A threonine sits between two aspartates in a short loop of the target, a Streptomyces protein of the pyridoxamine 5'-phosphate oxidase family. The starting design, a 78-residue minibinder, reaches this threonine with both its second and third helices. All structures and binding outcomes described here are computed, not measured.

Target sequence: MSQNDAFRSLDRQECLRLLSKVAVGRVVYTRQALPAVLPINFSLDTDASVLLCTSPDSDLVRAIDGVVVAFEADEFDAATRSGWSVVVTGRATVVTEPAEHERLSQDGPMSWMPLQEAVYVRIESEMVTGRELNGARARGNP

Starting binder: SAEDEAFLKARAQLDADEQKAGLIAMKRRVKRLRKQIDRKLAEGDLDSPELRALKAEFDQKNDLKANMFVINLDKIAQ

This is the structural model for those sequences.
Amino acid sequence: MSQNDAFRSLDRQECLRLLSKVAVGRVVYTRQALPAVLPINFSLDTDASVLLCTSPDSDLVRAIDGVVVAFEADEFDAATRSGWSVVVTGRATVVTEPAEHERLSQDGPMSWMPLQEAVYVRIESEMVTGRELNGARARGNP
Amino acid sequence: SAEDEAFLKARAQLDADEQKAGLIAMKRRVKRLRKQIDRKLAEGDLDSPELRALKAEFDQKNDLKANMFVINLDKIAQ
């Protein structure tokens, strides 16, 4: 079975649609010259930027403010061997404007762990790439 | 004319604003459904008819939200 039958590249719109359906992904960044990966709650803002919610104590905030990072989310079903993955690459900035912070406290991502004071990070959706896997259905009855 | 173009642009912006407001409202609706599901899980409810109904409504509304999100992105890109 060829790789092209099982995998399909997704365009920007398809990628963003899929991202909008899930609430957890992984931010991928550089910390002390090494790759770091942190699972984190997120949502998409109406402009398609990725919004992260974390604690003020997190060294993630210090490590990624003003830096280009990657963000990945996916959803797979092992029984059907199908699913998708999407990567967003773009500049991360800490949300400091009080009006934006207030809006995000109401409309933005919710941490699954309680936070007394949330800090929000925005990742611009400068580059968005994704793949879809259609495993058992693609191999089964065409 | 420049005046006709300005009028059409203003009308298109109004339409885009209305779609953005609808998307925000749907995002809030989906968030409320997620909270209801989370509350049931925290209470130890793992497989009740009520939880199954909440999950089904969440899936339906979350899919609608995703469709509305794509439509809103198309308006922004213009």

The threonine is the target's T46. On one side of it, binder helix 3 lies along a target helix bearing Q13, L16, R17, S20 and K21. On the other, binder helix 2 meets the target's Q106, D107 and M110. Each mutant is built on the current lead, initially the starting design, and compared with it.

## Mutant 1: K65H/D74I

Both positions lie on binder helix 3, where K65 hydrogen-bonds to the backbone of the target's S20 and D74 grazes its Q13. Carrying K65H/D74I, the binder is predicted to attach less firmly, so the starting design stays. The mutant cannot be placed with confidence. Histidine may be too short to keep lysine's bond, though either replacement could be responsible.

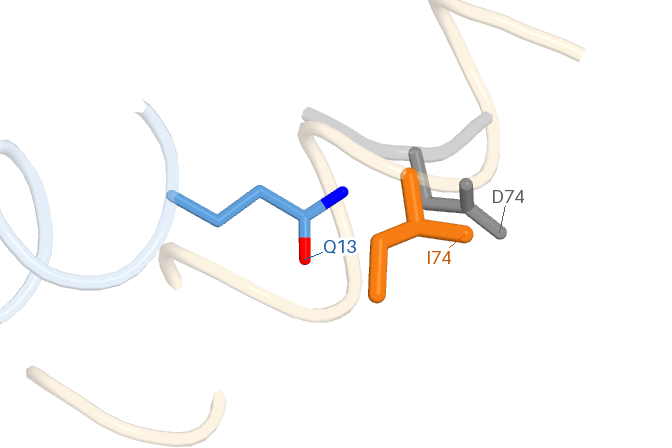
D74I near the target's Q13, with the old side chain gray, the new one orange and target residues blue. Dashes in these pictures mark polar contacts in a single prediction; the text counts only contacts that most of the models share.

## Mutant 2: A12D/D74E

The binder's A12, on helix 1, has no lasting contact with the target, and D74 only brushes the target's Q13. One would expect the A12D/D74E variant to bind more tightly, and it becomes the current lead. D12 stays clear of the target, E74 still just brushes Q13, and the binder's N62 stops packing against the target's K21. These contacts do not explain the gain.

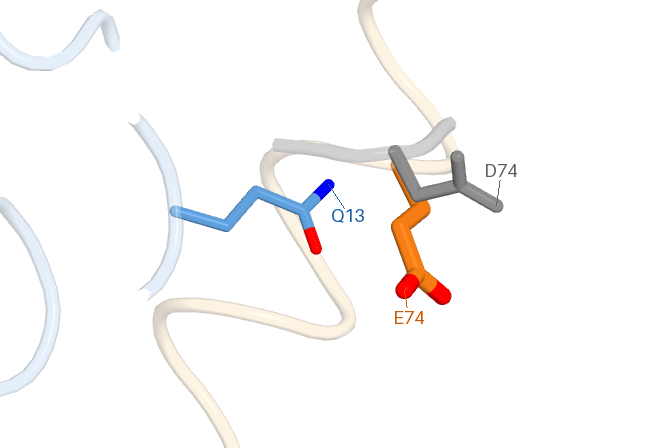
D74E beside the target's Q13.

## Mutant 3: N62W/F69T

On helix 3, N62 hydrogen-bonds to the backbone of the target's K21, while F69 nestles among its L16, S20, L44, T46 and A48. Introduced into the binder, N62W/F69T gives a predicted affinity that is severely compromised, and both replacements are dropped. No reliable pose emerges. Threonine probably leaves much of the ring's space empty, and tryptophan may be too bulky for position 62.

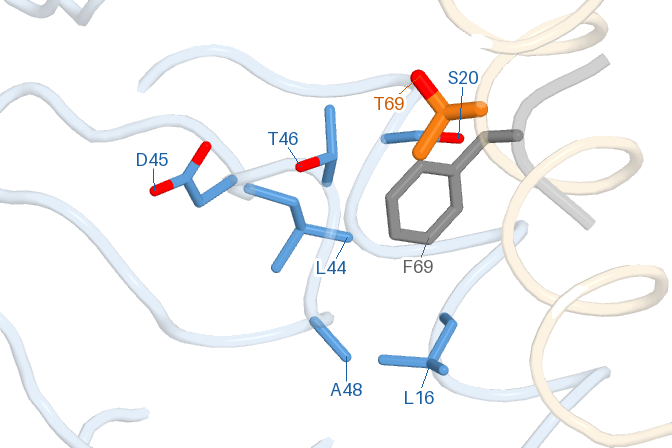
F69T among the target's L16, S20, L44, D45, T46 and A48.

## Mutant 4: K27M/N67D

K27, on helix 2, hydrogen-bonds to the backbone of the target's L44, and N67, on helix 3, to its R17. If K27M/N67D is engineered in, the target is predicted to find the binder a tighter partner, making this the current lead. D67 forms a salt bridge with R17, and the binder's F69 gains packing against the target's D45. M27 gives up the backbone bond and only skims the target's L44, T46 and D107. The new charge pair is a plausible cause, but neither replacement is tested alone.

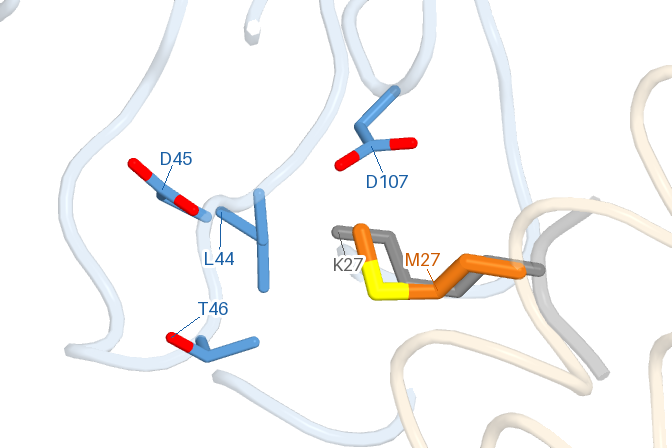
K27M near the target's L44, D45, T46 and D107.

## Mutant 5: I24H/A66D/F69L

I24, on helix 2, rests against the target's T46. On helix 3, A66 packs against the target's R17 and K21, and F69 against S20 and the stretch from L44 to A48. The computed change in binding for I24H/A66D/F69L is a large decrease, so the lead stands.

H24 hydrogen-bonds to the target's T46 and D107, but D66 packs only against K21 and L69 only against L44. The binder also loses its R28 salt bridge to D107 and its N62 bond to K21. Lost packing and a shifted interface seem to outweigh the new bonds.

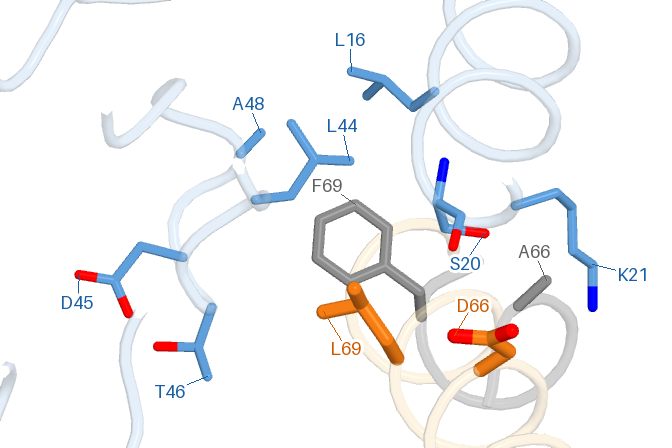
F69L and A66D with the target's L16, S20, K21, L44, T46 and A48.

## Mutant 6: K20E/R34Q/I76K

On helix 2, K20 lightly touches the target's T46 and R34 leans on its M110. On helix 3, I76 grazes the target's T46 and D47. Introduced into this binder, K20E/R34Q/I76K is a predicted improvement for binding and becomes the current lead.

E20 both packs against and hydrogen-bonds to T46, while Q34 and K76 keep their predecessors' contacts. The binder's V70 loses its packing on the target's Q13. A carboxylate is a good acceptor for a threonine hydroxyl, which may explain the gain, although the other replacements could contribute.

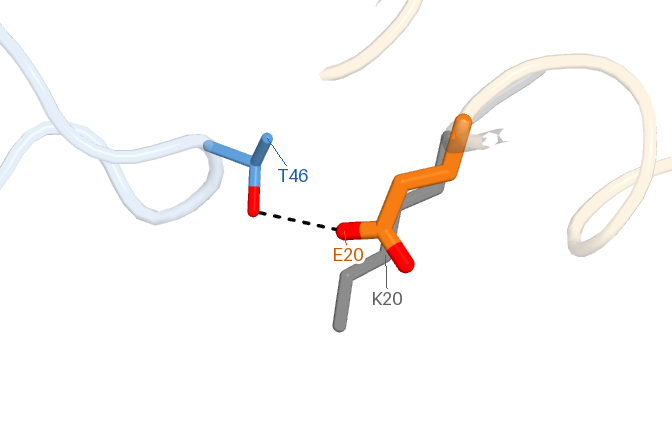
K20E beside the target's T46.

## Mutant 7: N62M/K65Y/D67E

Along helix 3, N62 and K65 bond to the backbone of the target's K21 and S20, respectively, and D67 pairs with its R17. Carrying N62M/K65Y/D67E, the binder is expected to attach far less firmly, and the lead is kept. M62 and Y65 pack against the same residues without hydrogen bonds, and E67 hardly reaches R17. Packing appears a poor substitute for these polar links, and the right charge may not suffice when side-chain length changes.

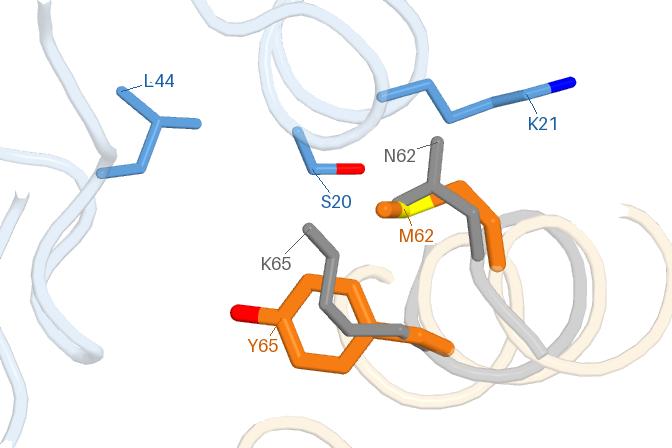
N62M and K65Y near the target's S20, K21 and L44.

## Mutant 8: Q34K/F69W/E74D

The binder's Q34 packs against the target's M110, F69 against its S20, L44, T46 and A48, and E74 against its Q13. One would expect the Q34K/F69W/E74D variant to bind much more weakly than the lead, so it is set aside.

K34 loses steady contact and D74 only grazes Q13. W69 packs against the target's L16, L44 and A48 and bonds to the backbone of D45, but leaves S20 and T46. The larger ring may fit differently enough to hurt, though the other losses could matter too.

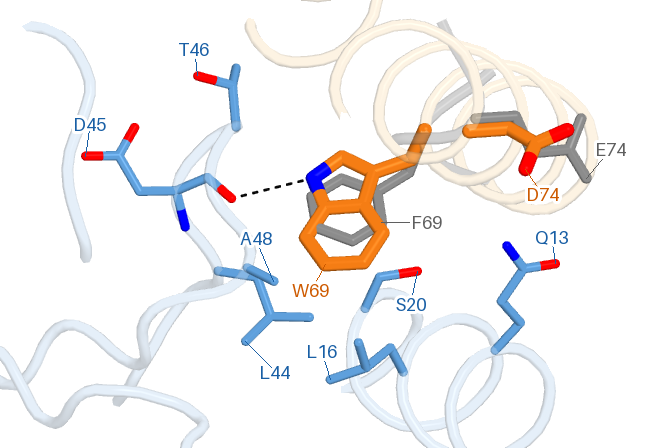
F69W and E74D with the target's Q13, L16, S20, L44, T46 and A48.

## Mutant 9: M27Q/N62Q/L73E

The binder's M27 skims the target's L44, T46 and D107, and N62 bonds to and packs against its K21. L73, on helix 3, covers the target's L16 and A48. Introduced into the binder, M27Q/N62Q/L73E gives a modelled affinity that is sharply reduced, and the lead is unchanged.

Q27 bonds to the L44 backbone, Q62 keeps the K21 bond, and E73 gains a salt bridge with the target's R12. However, E73 leaves A48, and the binder's F69 slips off T46. Placing a charge against a nonpolar patch may cost more than the new bonds return.

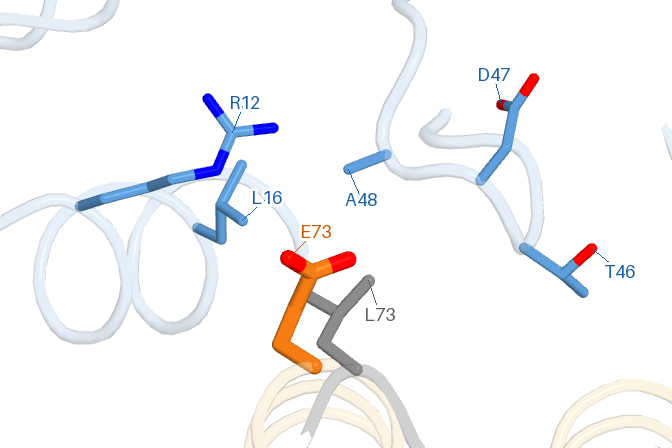
L73E near the target's R12, L16, T46, D47 and A48.

## Mutant 10: E20D/I24F/A66G

The binder's E20 hydrogen-bonds to the target's T46, I24 brushes T46 and D107, and A66 lies against R17 and K21. If E20D/I24F/A66G is engineered in, the target is predicted to find the binder a far looser partner, so none is kept. The pose is too uncertain to read. Aspartate may fall short of T46, phenylalanine may crowd the interface, and glycine both removes packing and tends to destabilize helices.

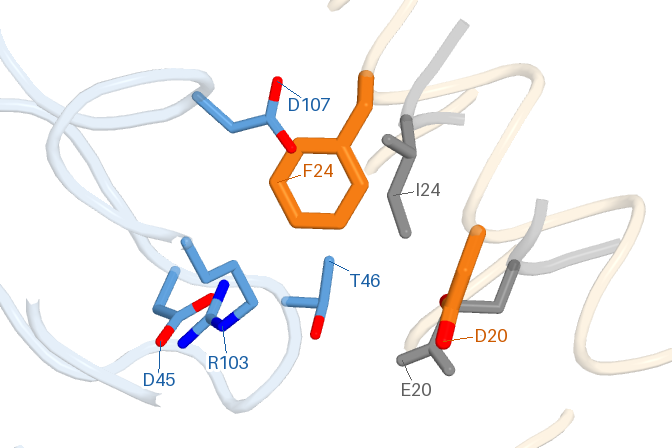
I24F and E20D near the target's D45, T46, R103 and D107.

## Mutant 11: K35F/F69K/K76S

K35, on helix 2, packs against the target's M110. The binder's F69 occupies its patch beside the target's L44, and K76 lightly touches T46 and D47. For K35F/F69K/K76S, the predicted change in binding is a steep drop, and the lead stays. No dependable pose is found. A charged lysine in the ring's largely nonpolar surroundings is a likely liability, though its effect is not isolated.

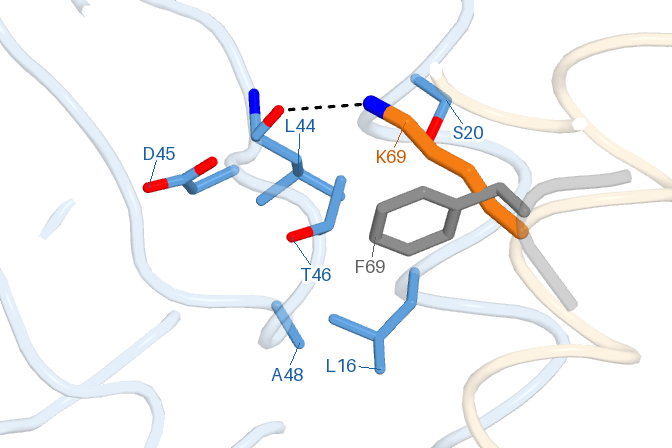
F69K among the target's L16, S20, L44, D45, T46 and A48.

## Mutant 12: R28H/K31M/D67Q

On helix 2, R28 forms a salt bridge with the target's D107, while K31 bonds to the backbone of its Q106 and G108 and packs against M110. The binder's D67 pairs with the target's R17. Introduced into this binder, R28H/K31M/D67Q is a major predicted setback and is not carried forward.

H28 keeps a hydrogen bond to D107, M31 merely packs against D107, and Q67 has no lasting contact. Losing the salt bridges together with lysine's backbone bonds probably accounts for the decline.

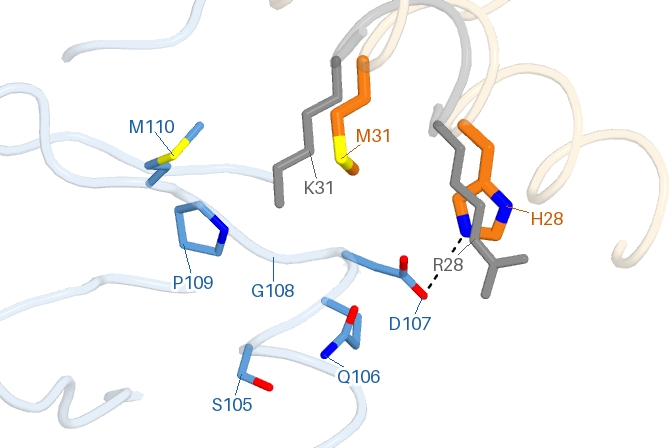
K31M and R28H along the target's segment from S105 to M110.

## Mutant 13: M27F/K35F/N62Y

The binder's M27 sits loosely by the target's L44, T46 and D107, K35 rests on M110, and N62 bonds to the K21 backbone. Carrying M27F/K35F/N62Y, the binder is predicted to attach much less firmly, leaving the lead in place. It has no trustworthy pose. Rigid rings may not fit where slimmer side chains sat, but the blame cannot be assigned to any one.

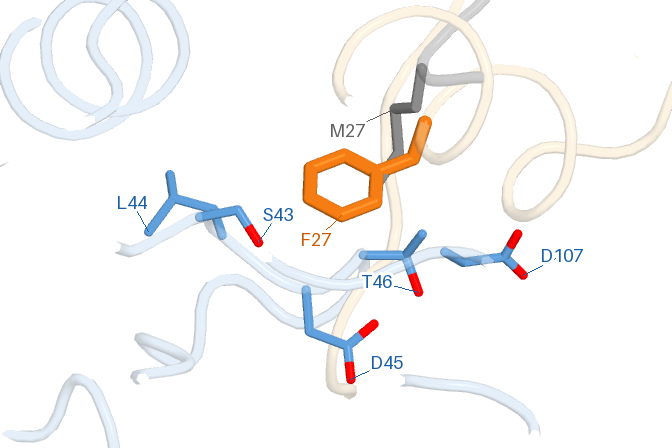
M27F near the target's L44, D45, T46 and D107, with the mutant laid onto the earlier design's pose.

## Mutant 14: R11F/Q60R/I71M

R11, on helix 1, and Q60 and I71, on helix 3, make no sustained contact with the target. One would expect the R11F/Q60R/I71M variant to bind more tightly, and it becomes the current lead.

The new side chains also stay off the target. Elsewhere, the binder's F69 gains packing on the target's L16, V70 regains Q13, and K76 bonds to the T46 backbone, while L73 and E74 lose their packing on L16 and Q13. Helix 3 may settle differently, but the contacts offer no direct explanation.

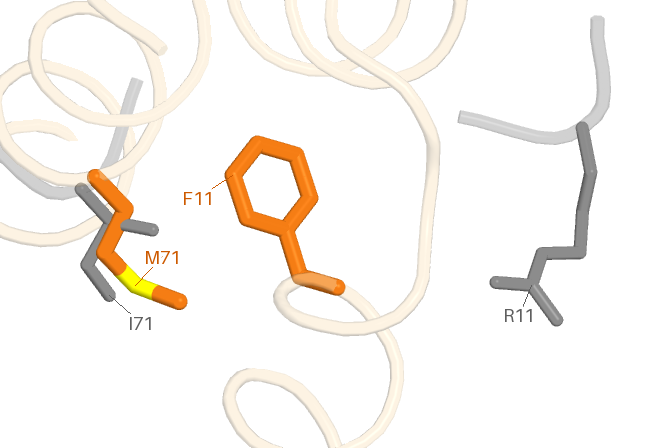
R11F and I71M, with the old binder laid onto the new pose and no target residue close enough to draw.

## Mutant 15: L23I/A66F

L23, on helix 2, packs against the target's T46, and the binder's A66 against its R17 and K21. Introduced into the binder, L23I/A66F gives a computed affinity that is greatly compromised, so the lead holds. The mutant cannot be positioned reliably. Phenylalanine probably overfills the space that alanine occupies, and isoleucine's branching may also disturb the fit at T46.

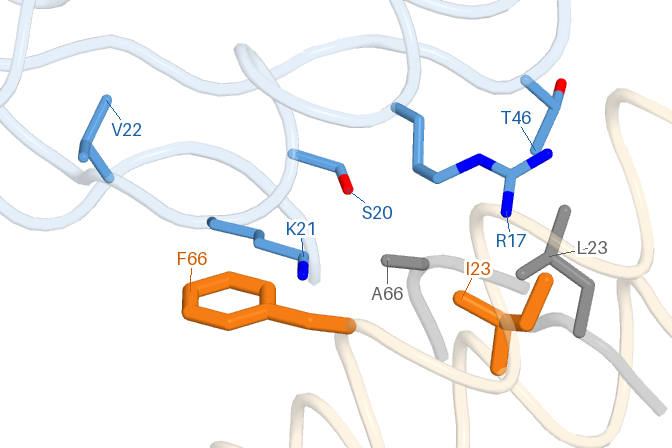
A66F and L23I with the target's R17, S20, K21, V22 and T46.

## Mutant 16: Q34S/F69I/K76Q

The binder's Q34 now has no steady contact, F69 packs among the target's L16, S20, L44, T46 and A48, and K76 bonds to the T46 backbone. If Q34S/F69I/K76Q is engineered in, the target is expected to find the binder a much looser partner, and the mutant is dropped.

S34 grazes the target's M110, I69 only brushes S20 and L44, and Q76 loses the bond. Being hydrophobic seems insufficient at position 69 without the ring's shape and reach.

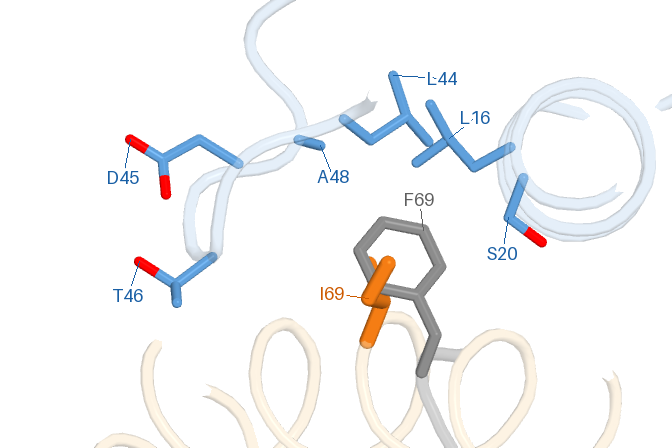
F69I among the target's L16, S20, L44, D45, T46 and A48.

## What the target wants

The best design is mutant 14, which carries R11F/A12D/K20E/K27M/R34Q/Q60R/N67D/I71M/D74E/I76K. It has a confidently modelled interface and is predicted to bind far better than the starting design.

Final binder: SAEDEAFLKAFDQLDADEQEAGLIAMMRRVKRLQKQIDRKLAEGDLDSPELRALKAEFDRKNDLKADMFVMNLEKKAQ

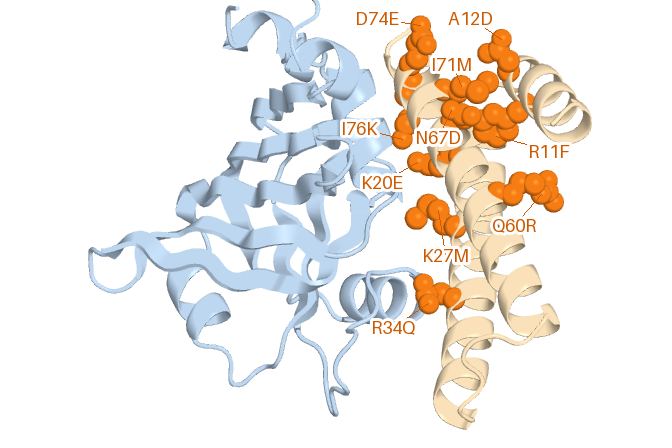
The final complex, with the target pale blue, the binder pale orange and side chains that differ from the start as orange spheres.

The predictions favor a nonpolar center on helix 3: phenylalanine at 69 among the target's L16, S20, L44, T46 and A48, a small alanine at 66 against R17 and K21, and V70 and L73 alongside. Around the target's T46, they favor leucine at 23 for packing, with glutamate at 20 and lysine at 76 for hydrogen bonds.

They also favor matched charges, with the binder's D63 and D67 facing the target's K21 and R17, and its R28 facing D107. The binder's N62, K65 and K31 supply hydrogen bonds to the target's backbone, while K31 and K35 rest on its M110.

Because replacements always come in groups, these preferences are inferences. The predictions argue against exchanging F69, resizing A66, putting a charge at 73, lengthening or neutralizing D67, and placing bulky or nonpolar side chains at the backbone-bonding positions 31, 62 and 65.